A site that mixes greasy helical side chains with charged residues and a loop's exposed backbone poses two problems at once: a binder has to cover the nonpolar surface while giving the polar groups suitable partners. Here that site belongs to a DUF3846 domain-containing protein from an unclassified Caudoviricetes phage, and the binder is a nanobody.

Target sequence: MKGVVVTTNHEVRVEDFSDPLYKTVGSAVGGYIEHVHPMRLARPLCMIVNEEGRLLDLPLNHIGSFFYGTDQHGEPIVGNIVVMKDGYRNGEPDIVGLDDSEVERVKYTISTLMSMMNLQPKGDNT

Starting nanobody: EVQLVESGGGLVQAGGSLRLSCVASGITLSDFGMAWYRQPPGNERDWVATIWLDTPYYADSVKGRFTVSRDNAKNTLYLQMNSLEPEDTATYYCWDSFRNIWGQGTLVTVSS

Backbone model:
């Protein structure tokens, strides 16, 4: 299942997550996962964050905080985030992956937002 | 100055159709997601449909009956509602997810 990871260093990458998602997505966010529906990310899109991010003192995620509505006031999103989709698995509500066109649309949306916020990736691999 | 204004609601018989419009003023419709929500009498607001970069998404309860679309030249979001059921009775709201702006709503009443 594909998701779009946005790091605290403003890097955007596509990852293919296998089951169980609490392990594979958990690895991307750095711990236990929390499934949220942020105010600036329309359904069916959803966002997955580190459930214990503030306890772990993780760095601020500007994109995640914007989606959540806490980029200026309130409790910001910290740590890496993953954008995925609400759907059904085996007839039950669940997190599902993005298809290839959805991935490109999410990437375009985030890239546009980063440009508007003057955020630059820190992809330094010296 | 910046607002979303819904129209096209009214009384319709079951099996009928309505087309709702949402006109944006003071802003251009968002590419990050424009959505329709509805609030049935005495209930919470429920998601109906989203259009995101011209791709539509639907709640299961309306899939195949409702169509969301946008006309960028008219700065207008549409919801075409077909095969209406009494359970579709609600106030329908337009939402700009990027700006977190809601319209005032338009009432749809579906009689049996």
């Amino acid at each position: 299942m594909k998701g779009v990871v946005v790091t605290t260093n403003h890097e955007v990458r596509v990852e293919d997550f296998s089951d169980p998602l609490y392990k594979t997505v958990g690895s991307a966010v750095g711990g236990y996962i929390e499934h949220v529906h942020p105010m600036r990310l329309a359904r069916p899109l959803c966002m997955i964050v580190n459930e214990e991010g503030r306890l772990l003192d993780l760095p601020l995620n500007h994109i995640g905080s914007f989606f959540y509505g806490t980029d200026q006031h309130g409790e910001p999103i910290v740590g890496n985030i993953v954008v995925m989709k609400d759907g059904y698995r085996n007839g039950e509500p669940d997190i599902v992956g993005l298809d290839d066109s959805e991935v490109e649309r999410v990437k375009y949306t985030i890239s546009t937002l980063m440009s508007m916020m003057n955020l630059q990736p820190k992809g330094d691999n010296t | 100055e910046v607002q979303l204004v819904e129209s096209g609601g009214g009384l319709v018989q079951a099996g009928g159709s309505l087309r709702l419009s949402c006109v944006a003023s003071g802003i251009t419709l968002s590419d990050f997601g424009m959505a329709w929500y509805r609030q049935p009498p005495g209930n919470e607001r429920d998601w109906v449909a989203t259009i995101w970069l011209d791709t539509p998404y639907y709640a299961d309860s309306v899939k195949g009956r409702f169509t969301v679309s946008r006309d960028n030249a008219k700065n207008t979001l549409y919801l075409q509602m077909n095969s209406l059921e009494p359970e579709d009775t609600a106030t329908y709201y337009c939402w700009d997810s990027f700006r977190n702006i809601w319209g005032q709503g338009t009432l749809v009443t579906v009689s049996s």

All structures and binding effects below are model predictions, so experiments could disagree. Numbering is sequential along each chain, with no antibody scheme. Each variant changes one binder residue in the current lead, initially the starting nanobody, and is judged against that lead.

The first variant is W52F in CDR2, where tryptophan rests against target L45, E102, R105 and V106. It is predicted to be strongly deleterious. The model cannot place it reliably, so one can only infer that, with these neighbors, the larger ring helps seat the loop.

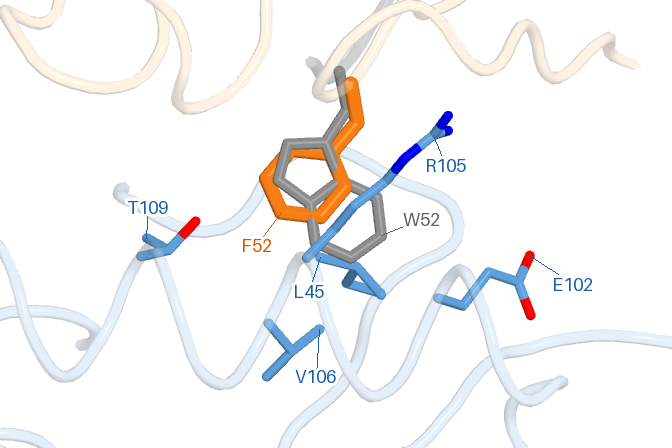
W52F beside target L45, E102, R105, V106 and T109, with the old side chain gray, the new one orange and target residues blue. Only one of the repeated predictions is pictured each time, with dashes for its possible hydrogen bonds; a bond that most other predictions lack is treated as absent in the text.

Next door, L53D replaces a leucine lying against target R105 and Y108. The variant is less likely to bind, by the model, and its placement is uncertain. Aspartate could in principle pair with arginine, but losing nonpolar contact probably costs more.

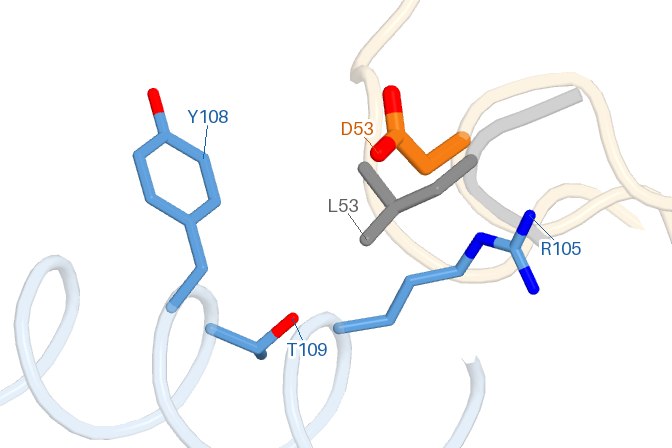
L53D with target R105, Y108 and T109.

G33S adds a side chain in CDR1, where glycine just grazes target A42. This is predicted to be deleterious. No dependable complex emerges; there may be too little room even for serine.

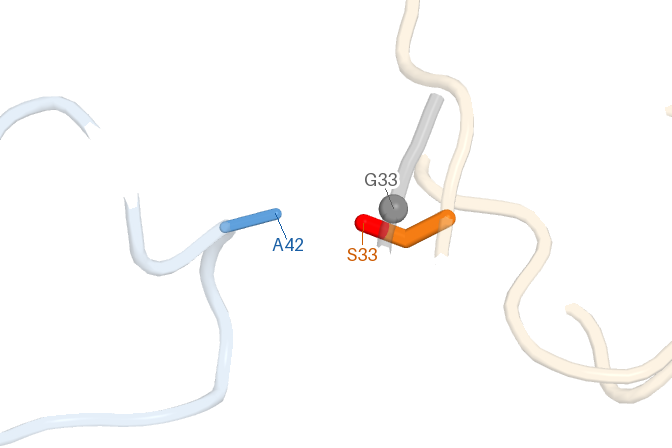
G33S with target A42.

T50M replaces a CDR2 threonine that hydrogen-bonds to the backbone of target R43. The model makes binding much less likely and finds no clear arrangement. Methionine lacks the hydroxyl and may also crowd the target loop.

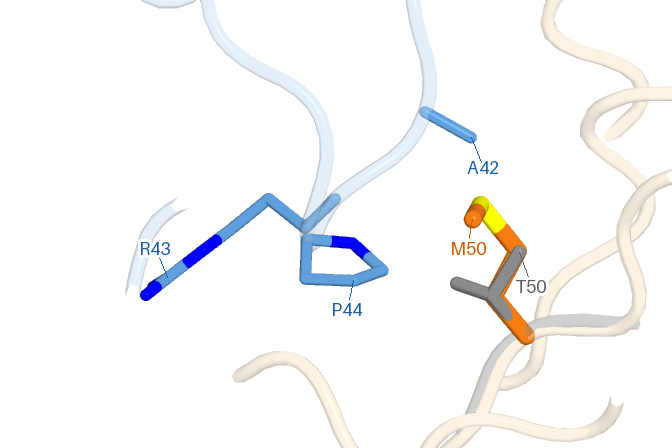
T50M overlaid on the earlier design's pose, with target A42, R43 and P44.

T50V swaps the same partner of the target R43 backbone for valine. The prediction is strongly deleterious, again without a trustworthy structure. Since valine nearly matches threonine in shape, the missing hydroxyl is the likeliest explanation for both results.

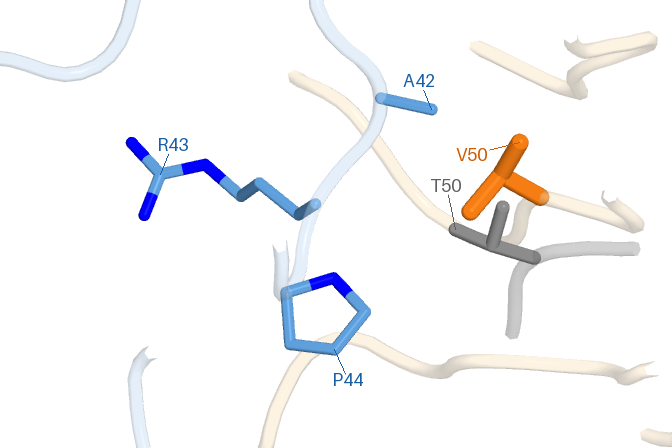
T50V with target A42, R43 and P44.

In CDR1, F32T replaces a ring that leans on target T109 and T112. It is predicted to be deleterious. The new contacts are uncertain, but threonine is probably too short to cover that stretch of helix.

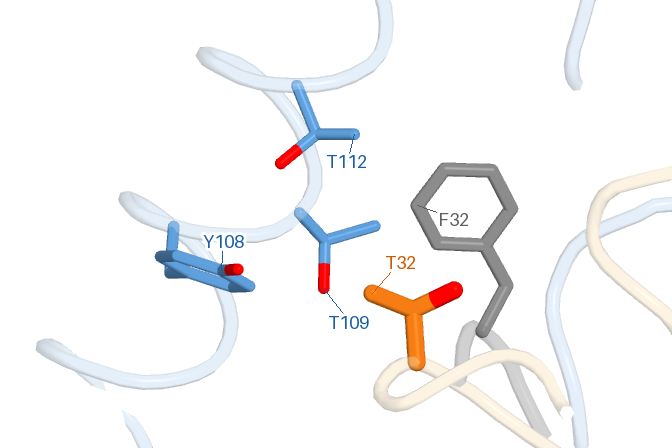
F32T with target Y108, T109 and T112.

S97H changes a CDR3 serine that touches target A42. It is predicted to be beneficial and becomes the current lead. Histidine keeps that contact, reaches target R40 and hydrogen-bonds to the backbone of target M39. This fuller hold on the loop apparently outweighs binder W95 losing contact with target A42.

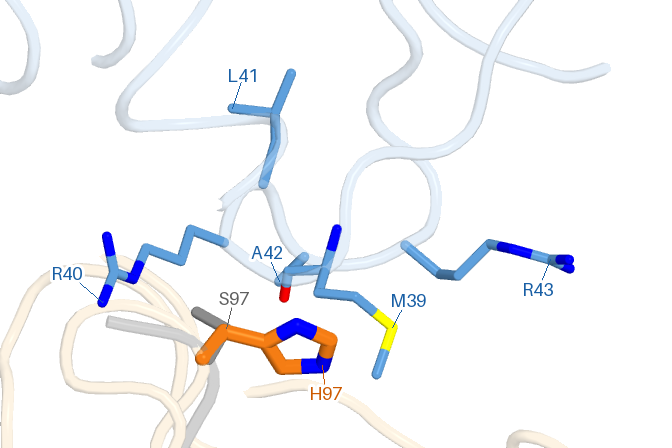
S97H with target M39, R40, L41, A42 and R43.

W52F is now made on the lead carrying H97, where tryptophan contacts target L45, R105 and V106 and hydrogen-bonds to target T109. Binding is much less likely, by the model. The complex is poorly defined, though phenylalanine's inability to make that hydrogen bond may contribute.

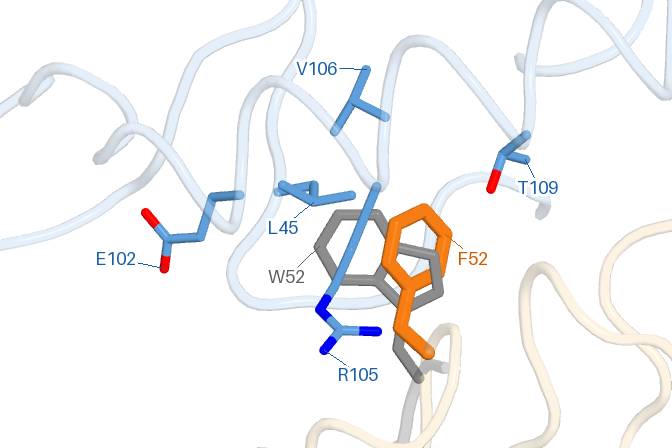
W52F with target L45, E102, R105, V106 and T109.

H97Q replaces the histidine that bonds to the target M39 backbone and lies against target R40 and A42. The predicted effect is strongly deleterious, with no reliable docking. Glutamine can also form hydrogen bonds, which suggests that the ring's shape and rigidity matter.

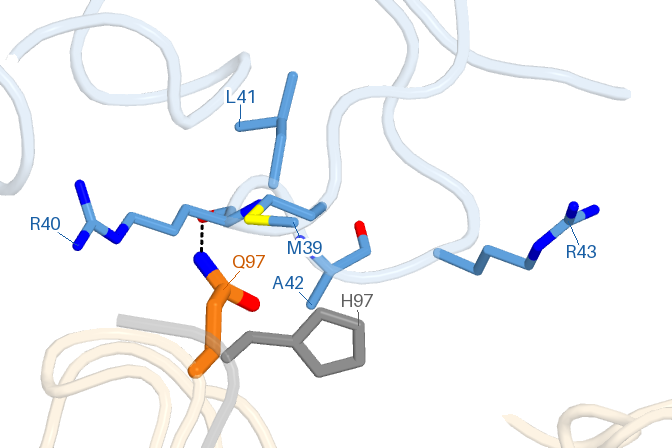
H97Q with target M39, R40, L41, A42 and R43.

F98H alters a CDR3 ring nestled among target F66, L113 and M116. This is predicted to be strongly deleterious. The model settles on no firm geometry; a smaller, polar ring presumably suits this oily patch poorly.

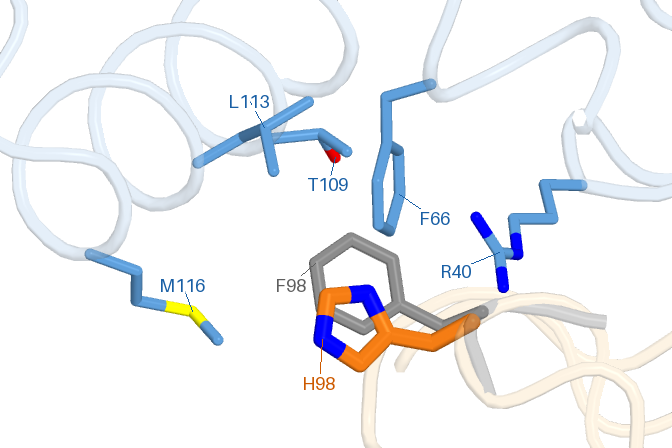
F98H overlaid on the earlier design's pose, with target R40, F66, T109, L113 and M116.

L53F puts a ring where the CDR2 leucine meets target R105 and Y108. The variant is more likely to bind, by the model, so the current lead becomes S97H+L53F. Phenylalanine keeps both partners, and its flat face may suit arginine and tyrosine better. Nearby, binder W52 gains contact with target E102 and loses its hydrogen bond to target T109. Binder D60 settles against target Y88, while binder T55 loses its packing against target R105.

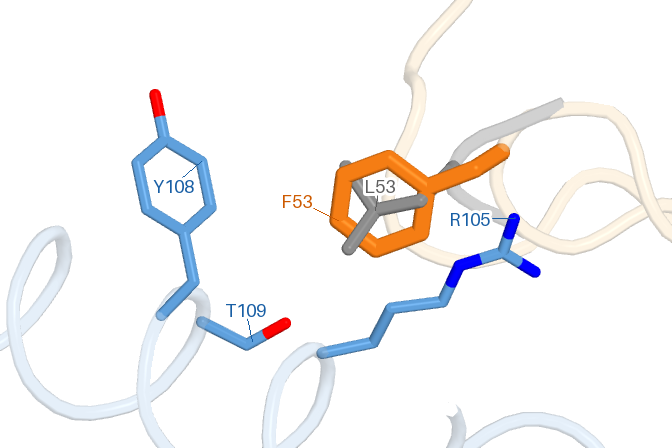
L53F with target R105, Y108 and T109.

Y57F removes the hydroxyl from a CDR2 tyrosine that touches target P44 and hydrogen-bonds to target E102. It is predicted to be strongly deleterious. The ring still meets the proline, but the bond is gone. Binder D60 also loses packing with target Y88, as do binder W95 and N100 with target M39, so the hydroxyl may help align the wider interface.

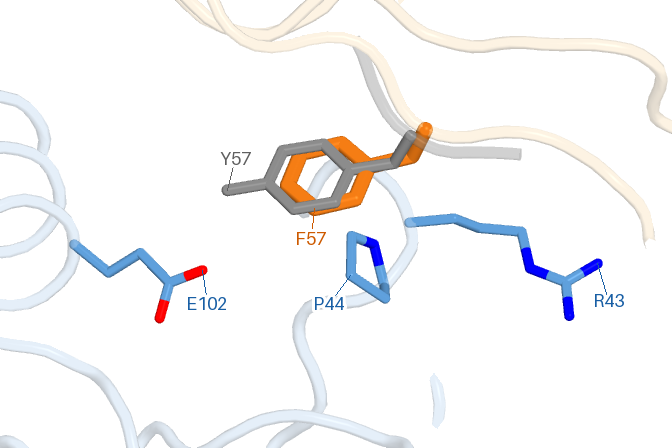
Y57F with target R43, P44 and E102.

F98I replaces the ring covering target F66, L113 and M116, at a position whose backbone hydrogen-bonds to target R40 in the current lead. The model rates binding much less likely. Isoleucine retains target F66 and L113 but loses M116 and the backbone bond, and binder N100 parts from target M39. Being hydrophobic is apparently not enough.

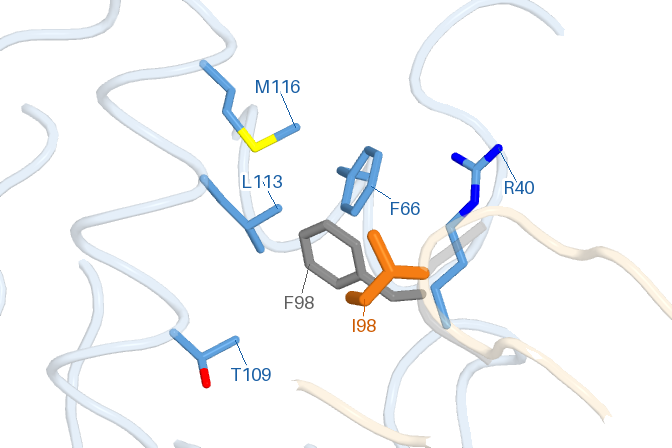
F98I with target R40, F66, T109, L113 and M116.

F98M offers a flexible chain in place of that same ring and its contacts. The prediction is strongly deleterious. Only the contact with target L113 survives, suggesting that spanning this patch takes a broad, nonpolar ring.

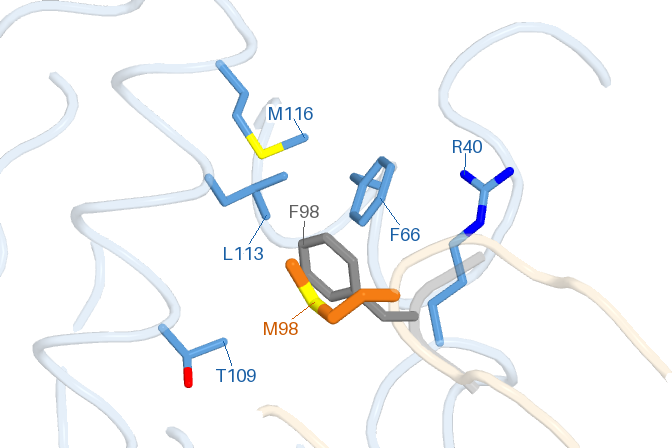
F98M with target R40, F66, T109, L113 and M116.

W52F is next made on S97H+L53F, where tryptophan touches target L45, E102, R105 and V106. It is predicted to be strongly beneficial and joins the current lead. Phenylalanine keeps all those partners except E102 and adds none, so the contacts do not explain the gain. Only L53F separates this background from the previous test of W52F; perhaps the neighboring ring lets CDR2 sit in a way that favors the smaller residue.

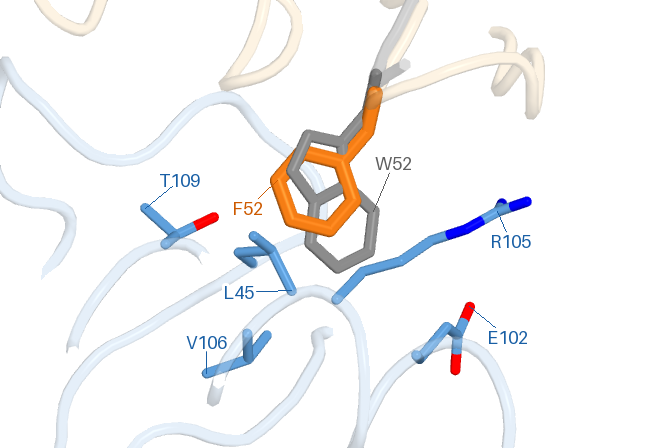
W52F with target L45, E102, R105, V106 and T109.

H97L replaces the histidine now lying along target R40, L41 and A42 and bonded to the target M39 backbone. This variant is much less likely to bind, by the model, and has no convincing placement. Leucine supplies neither a flat ring nor a side-chain hydrogen bond, and the loop seems to favor the two together.

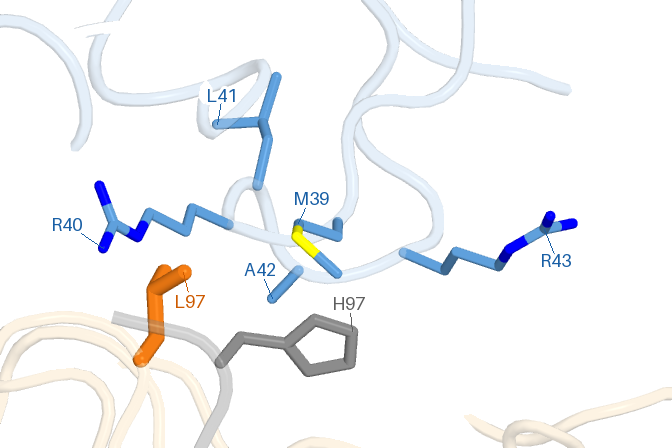
H97L with target M39, R40, L41, A42 and R43.

N100F changes a CDR3 asparagine in contact with target M39. It is predicted to be strongly deleterious. With the bound geometry unresolved, the reason is unclear, though the ring may be too bulky here.

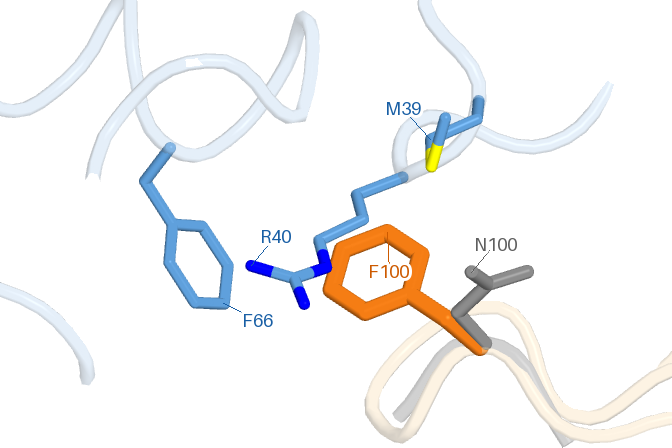
N100F overlaid on the earlier design's pose, with target M39, R40 and F66.

The best design overall is W52F+L53F+S97H. By the model, it is much more likely to bind than the starting nanobody, and its interface is predicted with confidence.

Final sequence: EVQLVESGGGLVQAGGSLRLSCVASGITLSDFGMAWYRQPPGNERDWVATIFFDTPYYADSVKGRFTVSRDNAKNTLYLQMNSLEPEDTATYYCWDHFRNIWGQGTLVTVSS

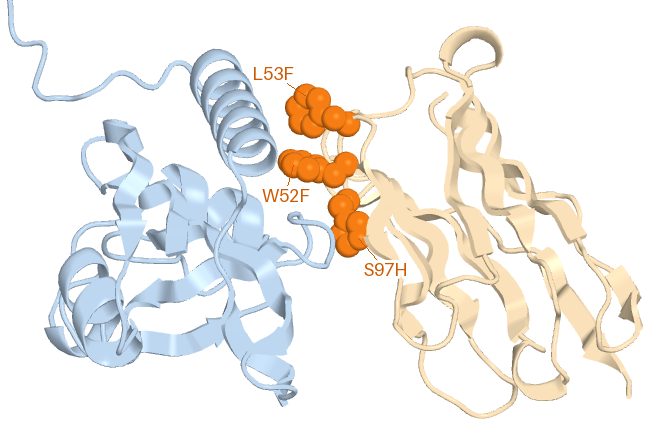
The whole final complex, with the target pale blue, the binder pale orange and side chains that differ from the start as orange spheres.

Along the target loop from M39 to P44, the predictions favor side chains that hydrogen-bond to backbone: a threonine at binder position 50 and a histidine at 97. The target's nonpolar patch of F66, L113 and M116 is best served by phenylalanine at binder 98. Along the helix, the predictions favor binder F32 over target T109 and T112, binder Y57 bonded to target E102, and phenylalanines at binder 52 and 53 around target R105. In the final model, that arginine also forms a salt bridge with binder D54 and a hydrogen bond with binder T55.

On the binder, the predictions argue against removing the hydroxyls at 50 and 57, replacing the rings at 32, 97 and 98, or introducing serine at 33, aspartate at 53 or phenylalanine at 100. Positions 52 and 53 are best chosen together, since F52 is favored only in the background that already carries F53.